The target is a HEAT repeat domain-containing protein from Planctomycetota. The site lies mostly on its helices and partly on loops, and mixes hydrophobic and charged side chains.

Target sequence: MARRSFLLLLATFALLGGALSCRKPTSEVRAELVSGTPTQQARAAVRLAGRQDVESVPDLIRLLDDQDPAVRMYAIMALQDLTGRTYGYKFYASEQERAAAIQRWREALRRGEIPAAVRQEGV

The binder is a nanobody that starts as: QVQLQESGGGLVQAGGSLRLSCAASGSINPIFKMGWYRQAPGKQREFVAISGGDERVSAGSVKGRFTISRDNAKNTVYLQMNSLEPEDTAVYYCNVIYNFDLYWGQGTQVTVSA

Predicted complex (target, then binder):
Amino acid sequence: MARRSFLLLLATFALLGGALSCRKPTSEVRAELVSGTPTQQARAAVRLAGRQDVESVPDLIRLLDDQDPAVRMYAIMALQDLTGRTYGYKFYASEQERAAAIQRWREALRRGEIPAAVRQEGV
Amino acid sequence: QVQLQESGGGLVQAGGSLRLSCAASGSINPIFKMGWYRQAPGKQREFVAISGGDERVSAGSVKGRFTISRDNAKNTVYLQMNSLEPEDTAVYYCNVIYNFDLYWGQGTQVTVSA
Repeated sequence: MARRSFLLLLATFALLGGALSCRKPTSEVRAELVSGTPTQQARAAVRLAGRQDVESVPDLIRLLDDQDPAVRMYAIMALQDLTGRTYGYKFYASEQERAAAIQRWREALRRGEIPAAVRQEGV
Repeated sequence: QVQLQESGGGLVQAGGSLRLSCAASGSINPIFKMGWYRQAPGKQREFVAISGGDERVSAGSVKGRFTISRDNAKNTVYLQMNSLEPEDTAVYYCNVIYNFDLYWGQGTQVTVSA
């Protein structure tokens, strides 16, 4: 009786511990995209694209206007992976050329021409 | 897990050339993007060049002087740097997008003397 209960508790604890160490929750990765350092934002963009997280599309579009060219680059790569589109955006272009492309992204989002999920819990 | 080994940095006079190498351990699919970034003292990390599949893109500040190339059989990306200027002095970092994550090397120092 007591031996089976003890073994079940140990197995449950091991499974729970292992699961917590394998992968960040998507909500935490989204938080890094929004408010992380440039390196964290770059990594978050790549990870969210890999998870096919279309809910992040509006936040990725905002990062197309970031001052860090690396952040802009990973944002457009993630957007292209998620949507199949670039709308002519080049992260290395002039500020004026980038602003014009960002406006095309914002207009496409407003018209429902690209996937953008409604966030459930304010993430 | 991917490990990146950078080499080829050093001291060079202005107008000279260097070739940086970045070898990735493990199996890297040829379509995965690999690139070069640099960080000068007191400045933010700056994009230099990226290669993935048949695409090659370079920053405007190095266009025409730096060329990225790739040897997929060796899982290695190269940065040929010509017409070097003192303003190119920086730590140069390689990276790769692999398995939906971003991996960085430890960097290699390039110093361009006047």

Both structures and outcomes are computed rather than measured, so read every effect on binding as a prediction. Numbering runs sequentially along each chain, not by an antibody scheme. Each variant mutates the current lead, the best binder so far.

Q: In the starting binder, K33 touches target M77, I97 touches target V46, Y74 and M77, and L102 touches target A42, R43 and Y74. What follows from K to I at position 33, I to Y at position 97 and L to D at position 102?

A: Predicted binding is reduced, and the starting design remains the current lead. The variant has no reliable modelled pose. Added bulk at 97 or a charge at 102 may suit these largely hydrophobic contacts poorly.

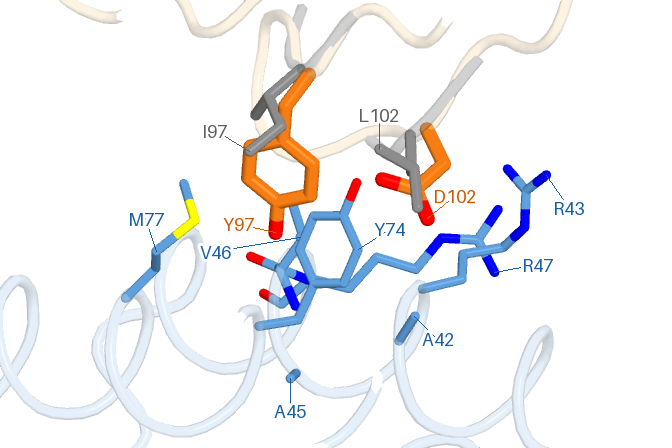
I to Y at position 97 and L to D at position 102, overlaid on the earlier pose near target R43, V46 and Y74, with old side chains gray, new ones orange and target residues blue. Dashes in these pictures mark polar contacts in a single prediction; the description keeps to bonds found in a majority of the models.

Q: In the binder's CDR3 loop, F100 rests against target G50, and D101 forms salt bridges with target R43 and R47. What about F to Y at position 100 with D to E at position 101?

A: The pair is predicted to improve binding and is carried forward. Y100 touches target A49, G50 and D81 and hydrogen-bonds to D81, while E101 keeps only the R47 bridge. Tyrosine's hydroxyl plausibly helps, though the two mutations are not separated here.

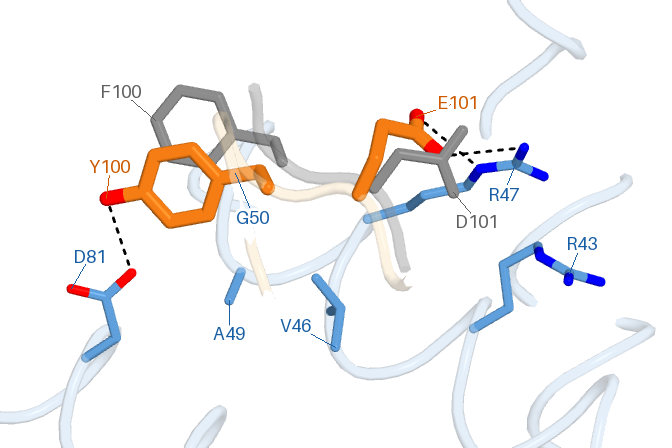
F to Y at position 100 and D to E at position 101, beside target R47, G50 and D81.

Q: Binder K33 still meets target M77, and L102 lies against target A42, R43 and Y74. How do K to D at position 33 and L to F at position 102 fare?

A: This variant is predicted to bind far more weakly and is dropped. Its placement is uncertain, but a carboxylate beside methionine or a rigid ring in leucine's space could be responsible.

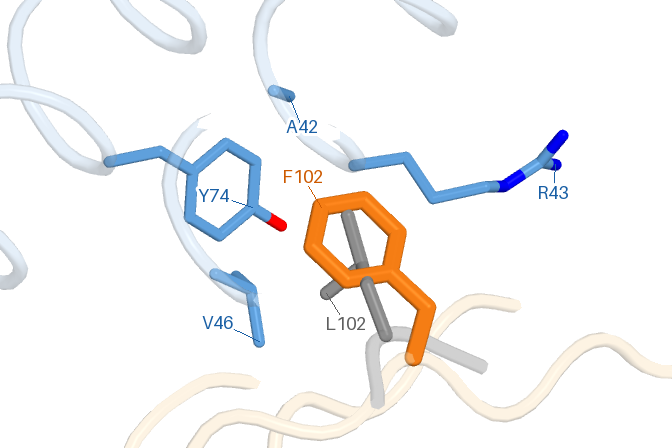
L to F at position 102, among target A42, R43, V46 and Y74.

Q: In CDR2, binder E55 forms a salt bridge with target K90. Does E to Y at position 55 matter?

A: Predicted binding is essentially unchanged, so E55 stays. The tyrosine leans on target F91 and Y92, and binder V57 gains contact with F91. Aromatic contact may roughly repay the lost salt bridge.

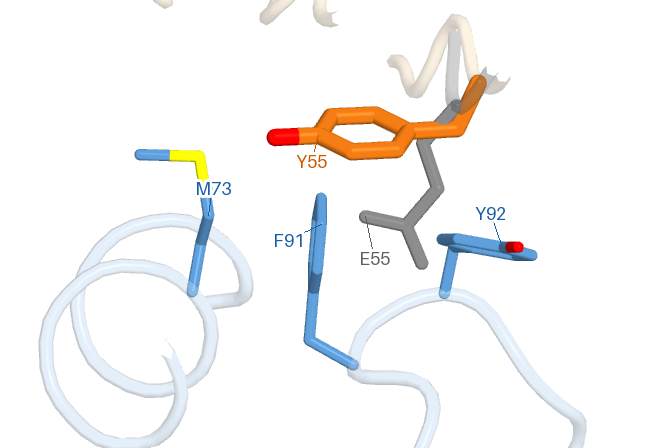
E to Y at position 55 near target F91 and Y92, with the old binder overlaid on the new pose.

Q: Binder K33 touches target M77, whereas G52 and D54 have no steady partner on the target. What happens with K to P at position 33, G to R at position 52 and D to E at position 54?

A: Predicted binding is greatly improved, and all three enter the current lead. P33 touches target M73 as well as M77, R52 hydrogen-bonds to target Q80, and E54 makes no steady contact. A compact, uncharged ring may suit the methionines better than lysine, but the gain belongs to the set.

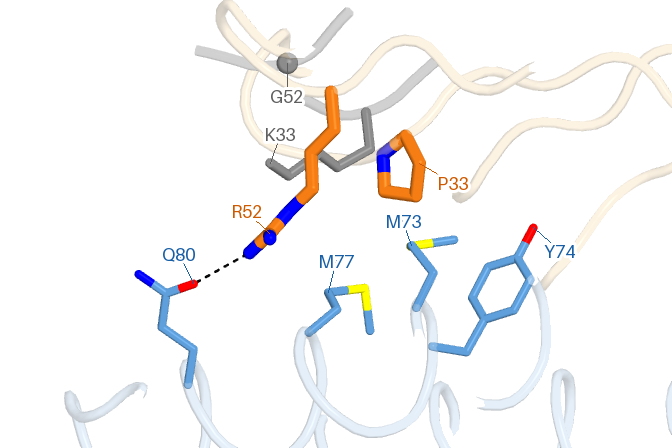
K to P at position 33 and G to R at position 52, with target M73, M77 and Q80.

Q: Binder I97 spans target V46, Y74 and M77. What does I to A at position 97 do?

A: It is predicted to improve binding and is kept. A97 touches only target Y74, and binder N95 loses its hydrogen bond to that residue. However, binder P33 now reaches Y74, and framework residues Y37 and R45 reach target T39. The smaller side chain probably lets the surrounding surfaces settle closer.

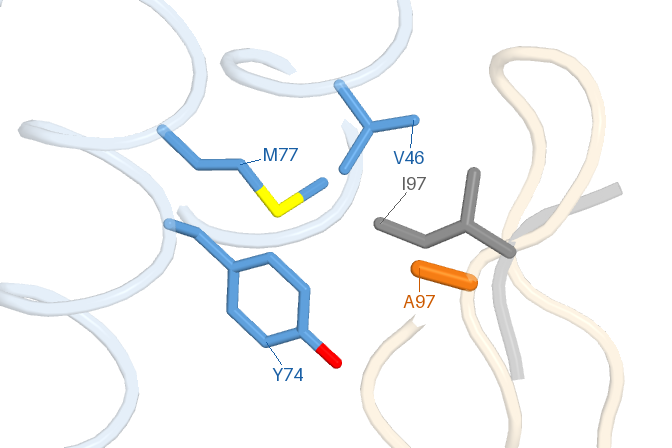
I to A at position 97, facing target V46, Y74 and M77.

Q: Binder N29 has no steady target contact, E55 now lies against target F91 and Y92, and Y100 hydrogen-bonds to target D81. What comes of N to T at position 29, E to Y at position 55 and Y to G at position 100?

A: Predicted binding falls sharply, and the variant is discarded. T29 stays out of contact, Y55 touches only target Y92, and G100 merely grazes target V46, R47 and G50. Losing the ring and hydrogen bond at 100 seems the likeliest cause.

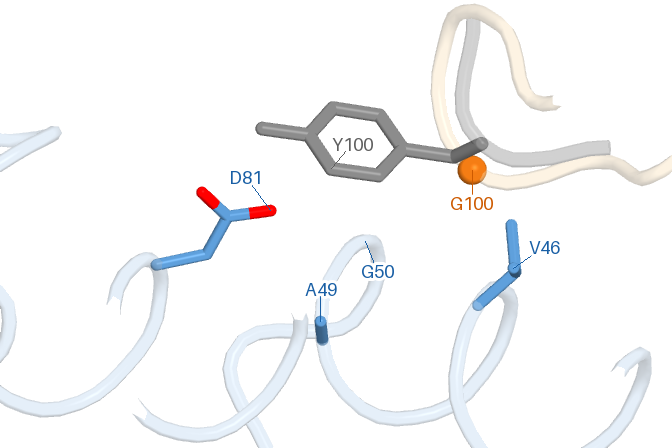
Y to G at position 100, near target A49, G50 and D81.

Q: Binder I50 touches target M73 and Y74, N95 brushes Y74, and Y100 covers target A49, G50 and D81. What about I to M at position 50, N to Y at position 95 and Y to G at position 100?

A: Together they are predicted to impair binding severely, and none is kept. No dependable pose emerges. Removing Y100 is again a suspect, although a new ring at 95 could also crowd target Y74.

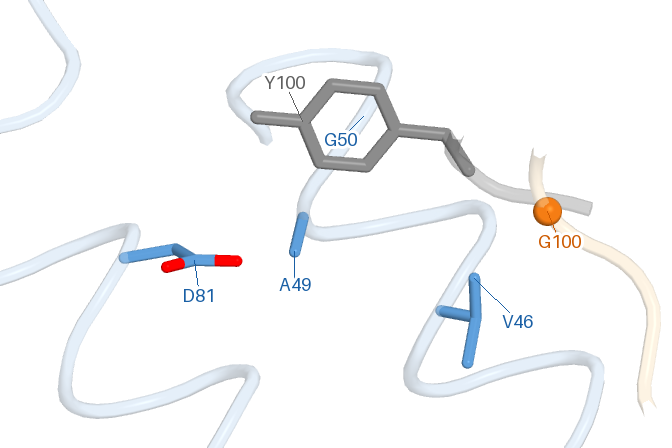
Y to G at position 100, with target V46, A49, G50 and D81.

Q: Binder P33, I50 and A97 all touch target Y74, and the first two also touch target M73. How does the design respond to P to A at position 33, I to R at position 50 and A to P at position 97?

A: It is predicted to bind much more weakly, so the current lead stands. Without a trustworthy pose, explanations are tentative: arginine may bury a charge, and proline may distort the base of CDR3.

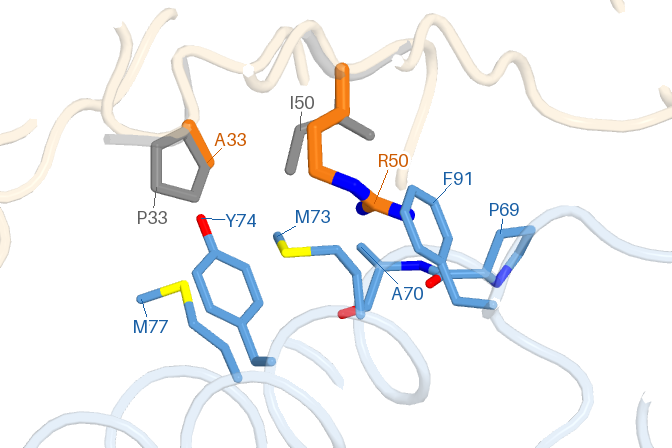
I to R at position 50 and P to A at position 33, overlaid on the earlier pose near target M73, Y74 and M77.

Q: Binder I28, in CDR1, makes no lasting target contact. What is the effect of I to V at position 28?

A: Predicted binding is about the same, and I28 stays. Valine makes no lasting contact either, so the missing carbon probably matters little.

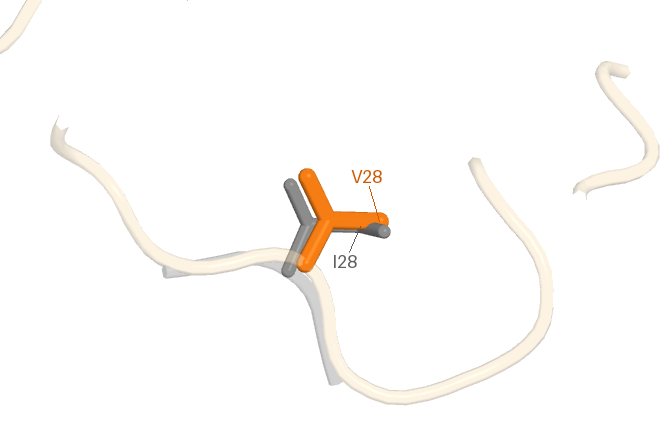
I to V at position 28, with no target residue near enough to draw.

Q: Binder E55 contacts target F91 and Y92, and A97 contacts target Y74. What happens with E to Y at position 55 and A to V at position 97?

A: Predicted binding is reduced, and neither is adopted. Y55 hydrogen-bonds to target Y92 but leaves F91. V97 reaches target V46, which binder L102 loses. Since alanine also outperforms isoleucine at 97, a branched side chain may hinder the fit, though the mutation at 55 could contribute.

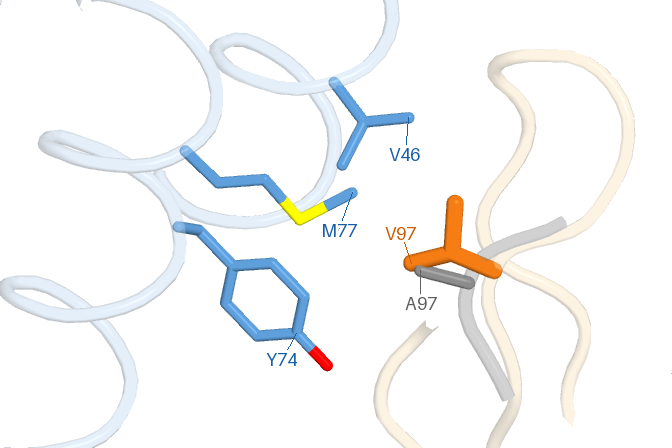
A to V at position 97, beside target V46, Y74 and M77.

Q: Binder V57 touches target P69 and F91, E101 pairs with target R47, and L102 sits among target A42, R43, V46 and Y74. What follows from V to K at position 57, E to D at position 101 and L to W at position 102?

A: The combination is predicted to impair binding and is set aside. K57 adds target Y92, D101 bridges target R43 and R47, and W102 gains target T39 but loses V46. These contacts do not readily explain the decline, and gaining partners evidently need not improve a prediction.

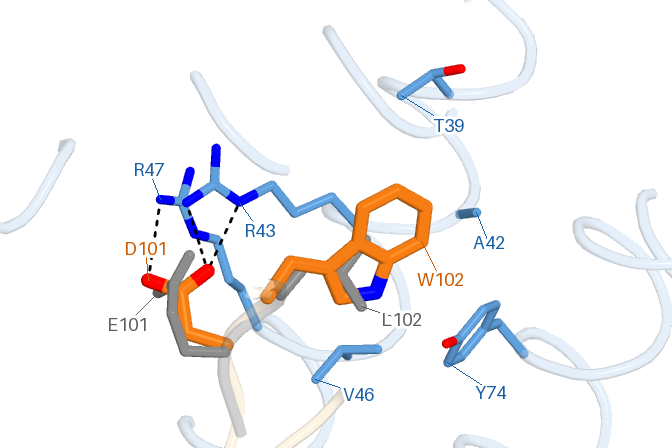
L to W at position 102 and E to D at position 101, near target T39, R43, R47 and Y74.

Q: Binder M34 has no steady target contact, while E55 meets target F91 and Y92. How do M to A at position 34 and E to Y at position 55 fare?

A: Predicted binding is greatly reduced, and both are dropped. Y55 again hydrogen-bonds to target Y92, and A34 makes no steady contact. Position 34 usually points into a nanobody's core, so alanine may undermine the binding loops. The neutral result for Y55 alone supports this inference, although it comes from an earlier lead.

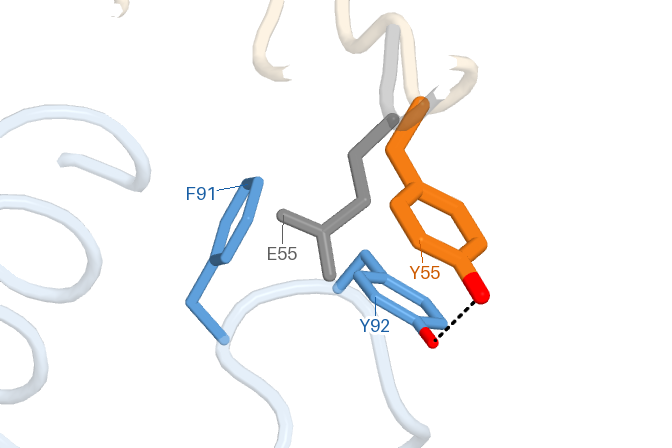
E to Y at position 55, next to target F91 and Y92.

Q: Binder I50 rests on target M73 and Y74, E55 rests on target F91 and Y92, and N95 skims target Y74. What about I to L at position 50, E to V at position 55 and N to G at position 95?

A: The variant is predicted to bind more weakly and is not retained. L50 keeps target M73 but trades Y74 for A70 and F91, V55 keeps both aromatic partners, and G95 has no steady contact. Looser enclosure of target Y74 or a more flexible backbone may be the cost.

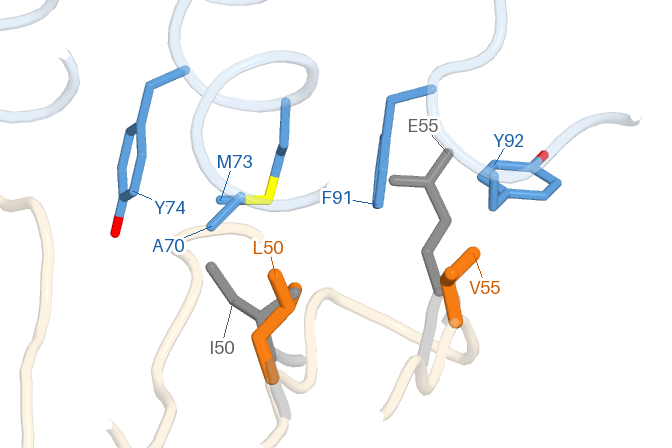
I to L at position 50 and E to V at position 55, with target M73, Y74, F91 and Y92.

Q: Binder P33 touches target M73, Y74 and M77, with R52 now against M73 and A97 against Y74. What comes of P to W at position 33, R to Y at position 52 and A to Y at position 97?

A: These mutations are predicted to impair binding heavily, leaving the current lead in place. The variant cannot be positioned with confidence. Three large rings probably overfill this part of the interface.

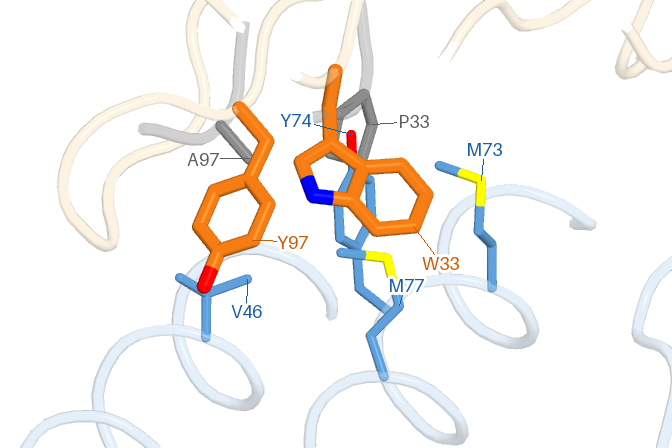
P to W at position 33 and A to Y at position 97, around target M73, Y74 and M77.

Q: Binder V57 meets target P69 and F91, E101 bridges to target R47, and L102 contacts target A42, R43, V46 and Y74. What happens with V to F at position 57, E to Q at position 101 and L to Q at position 102?

A: Predicted binding drops steeply, and nothing is carried forward. F57 adds target Y92, but Q101 loses the salt bridge, and Q102 exchanges leucine's contacts for a hydrogen bond to target Y74. The lost charge and hydrophobic fit likely outweigh the additions.

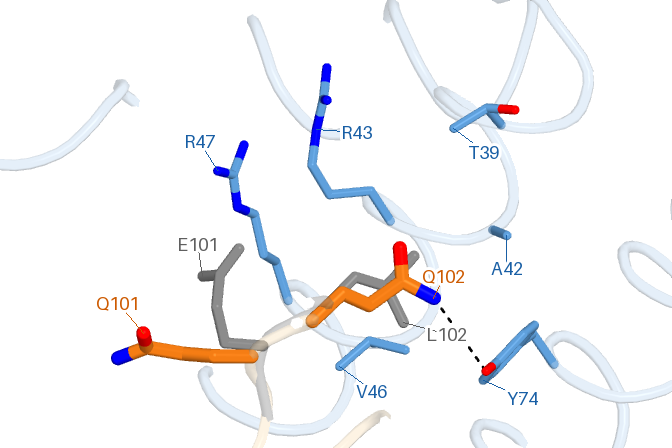
L to Q at position 102 and E to Q at position 101, near target V46, R47 and Y74.

Q: Binder Y100 lies across target A49, G50 and D81, hydrogen-bonding to D81. What does Y to V at position 100 do?

A: This mutation alone is predicted to impair binding greatly, so Y100 stays. Valine touches only target G50, and framework contacts with target T37 and T39 disappear. Tyrosine's reach and hydroxyl appear to steady the wider interface.

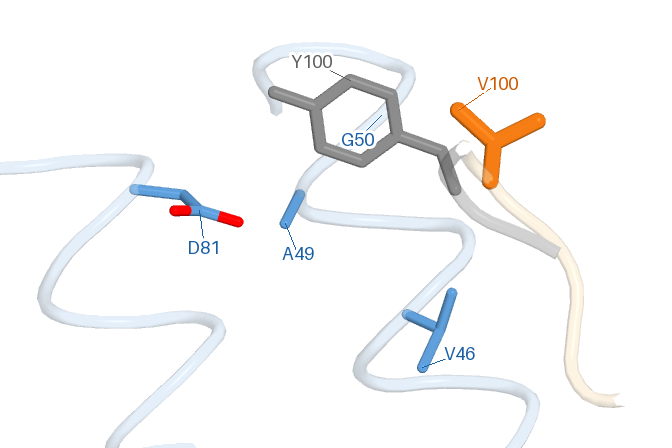
Y to V at position 100, beside target A49, G50 and D81.

The best design overall carries P33, R52, E54, A97, Y100 and E101. It is predicted to bind far more tightly than the start, with a confidently modelled interface.

Its sequence is: QVQLQESGGGLVQAGGSLRLSCAASGSINPIFPMGWYRQAPGKQREFVAISRGEERVSAGSVKGRFTISRDNAKNTVYLQMNSLEPEDTAVYYCNVAYNYELYWGQGTQVTVSA

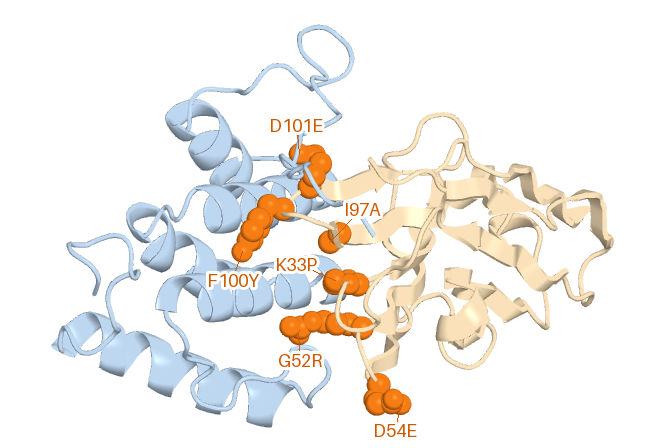
The whole final complex, with the target pale blue, the binder pale orange and side chains that differ from the start as orange spheres.

Against this target, the predictions favor compact nonpolar side chains around its M73, Y74 and M77: binder P33 and I50, with a small alanine at 97. In CDR3 they favor tyrosine at 100 to reach target D81, an acidic residue at 101 for target R47, and leucine at 102 against target A42, R43, V46 and Y74. The preferences at 97 and 100 rest on single mutations, while the others are inferred from combinations.

Around this center, binder R52 meets target M73, E55 and V57 cover target F91, framework F47 lies on target P69 and A70, and Y37, Q44, R45 and W104 line the region of target T37 and T39. The predictions argue against bulky rings at 33, 97 or 102, charged or polar replacements at 50 or 102, shortening Y100, and trimming the probably buried M34.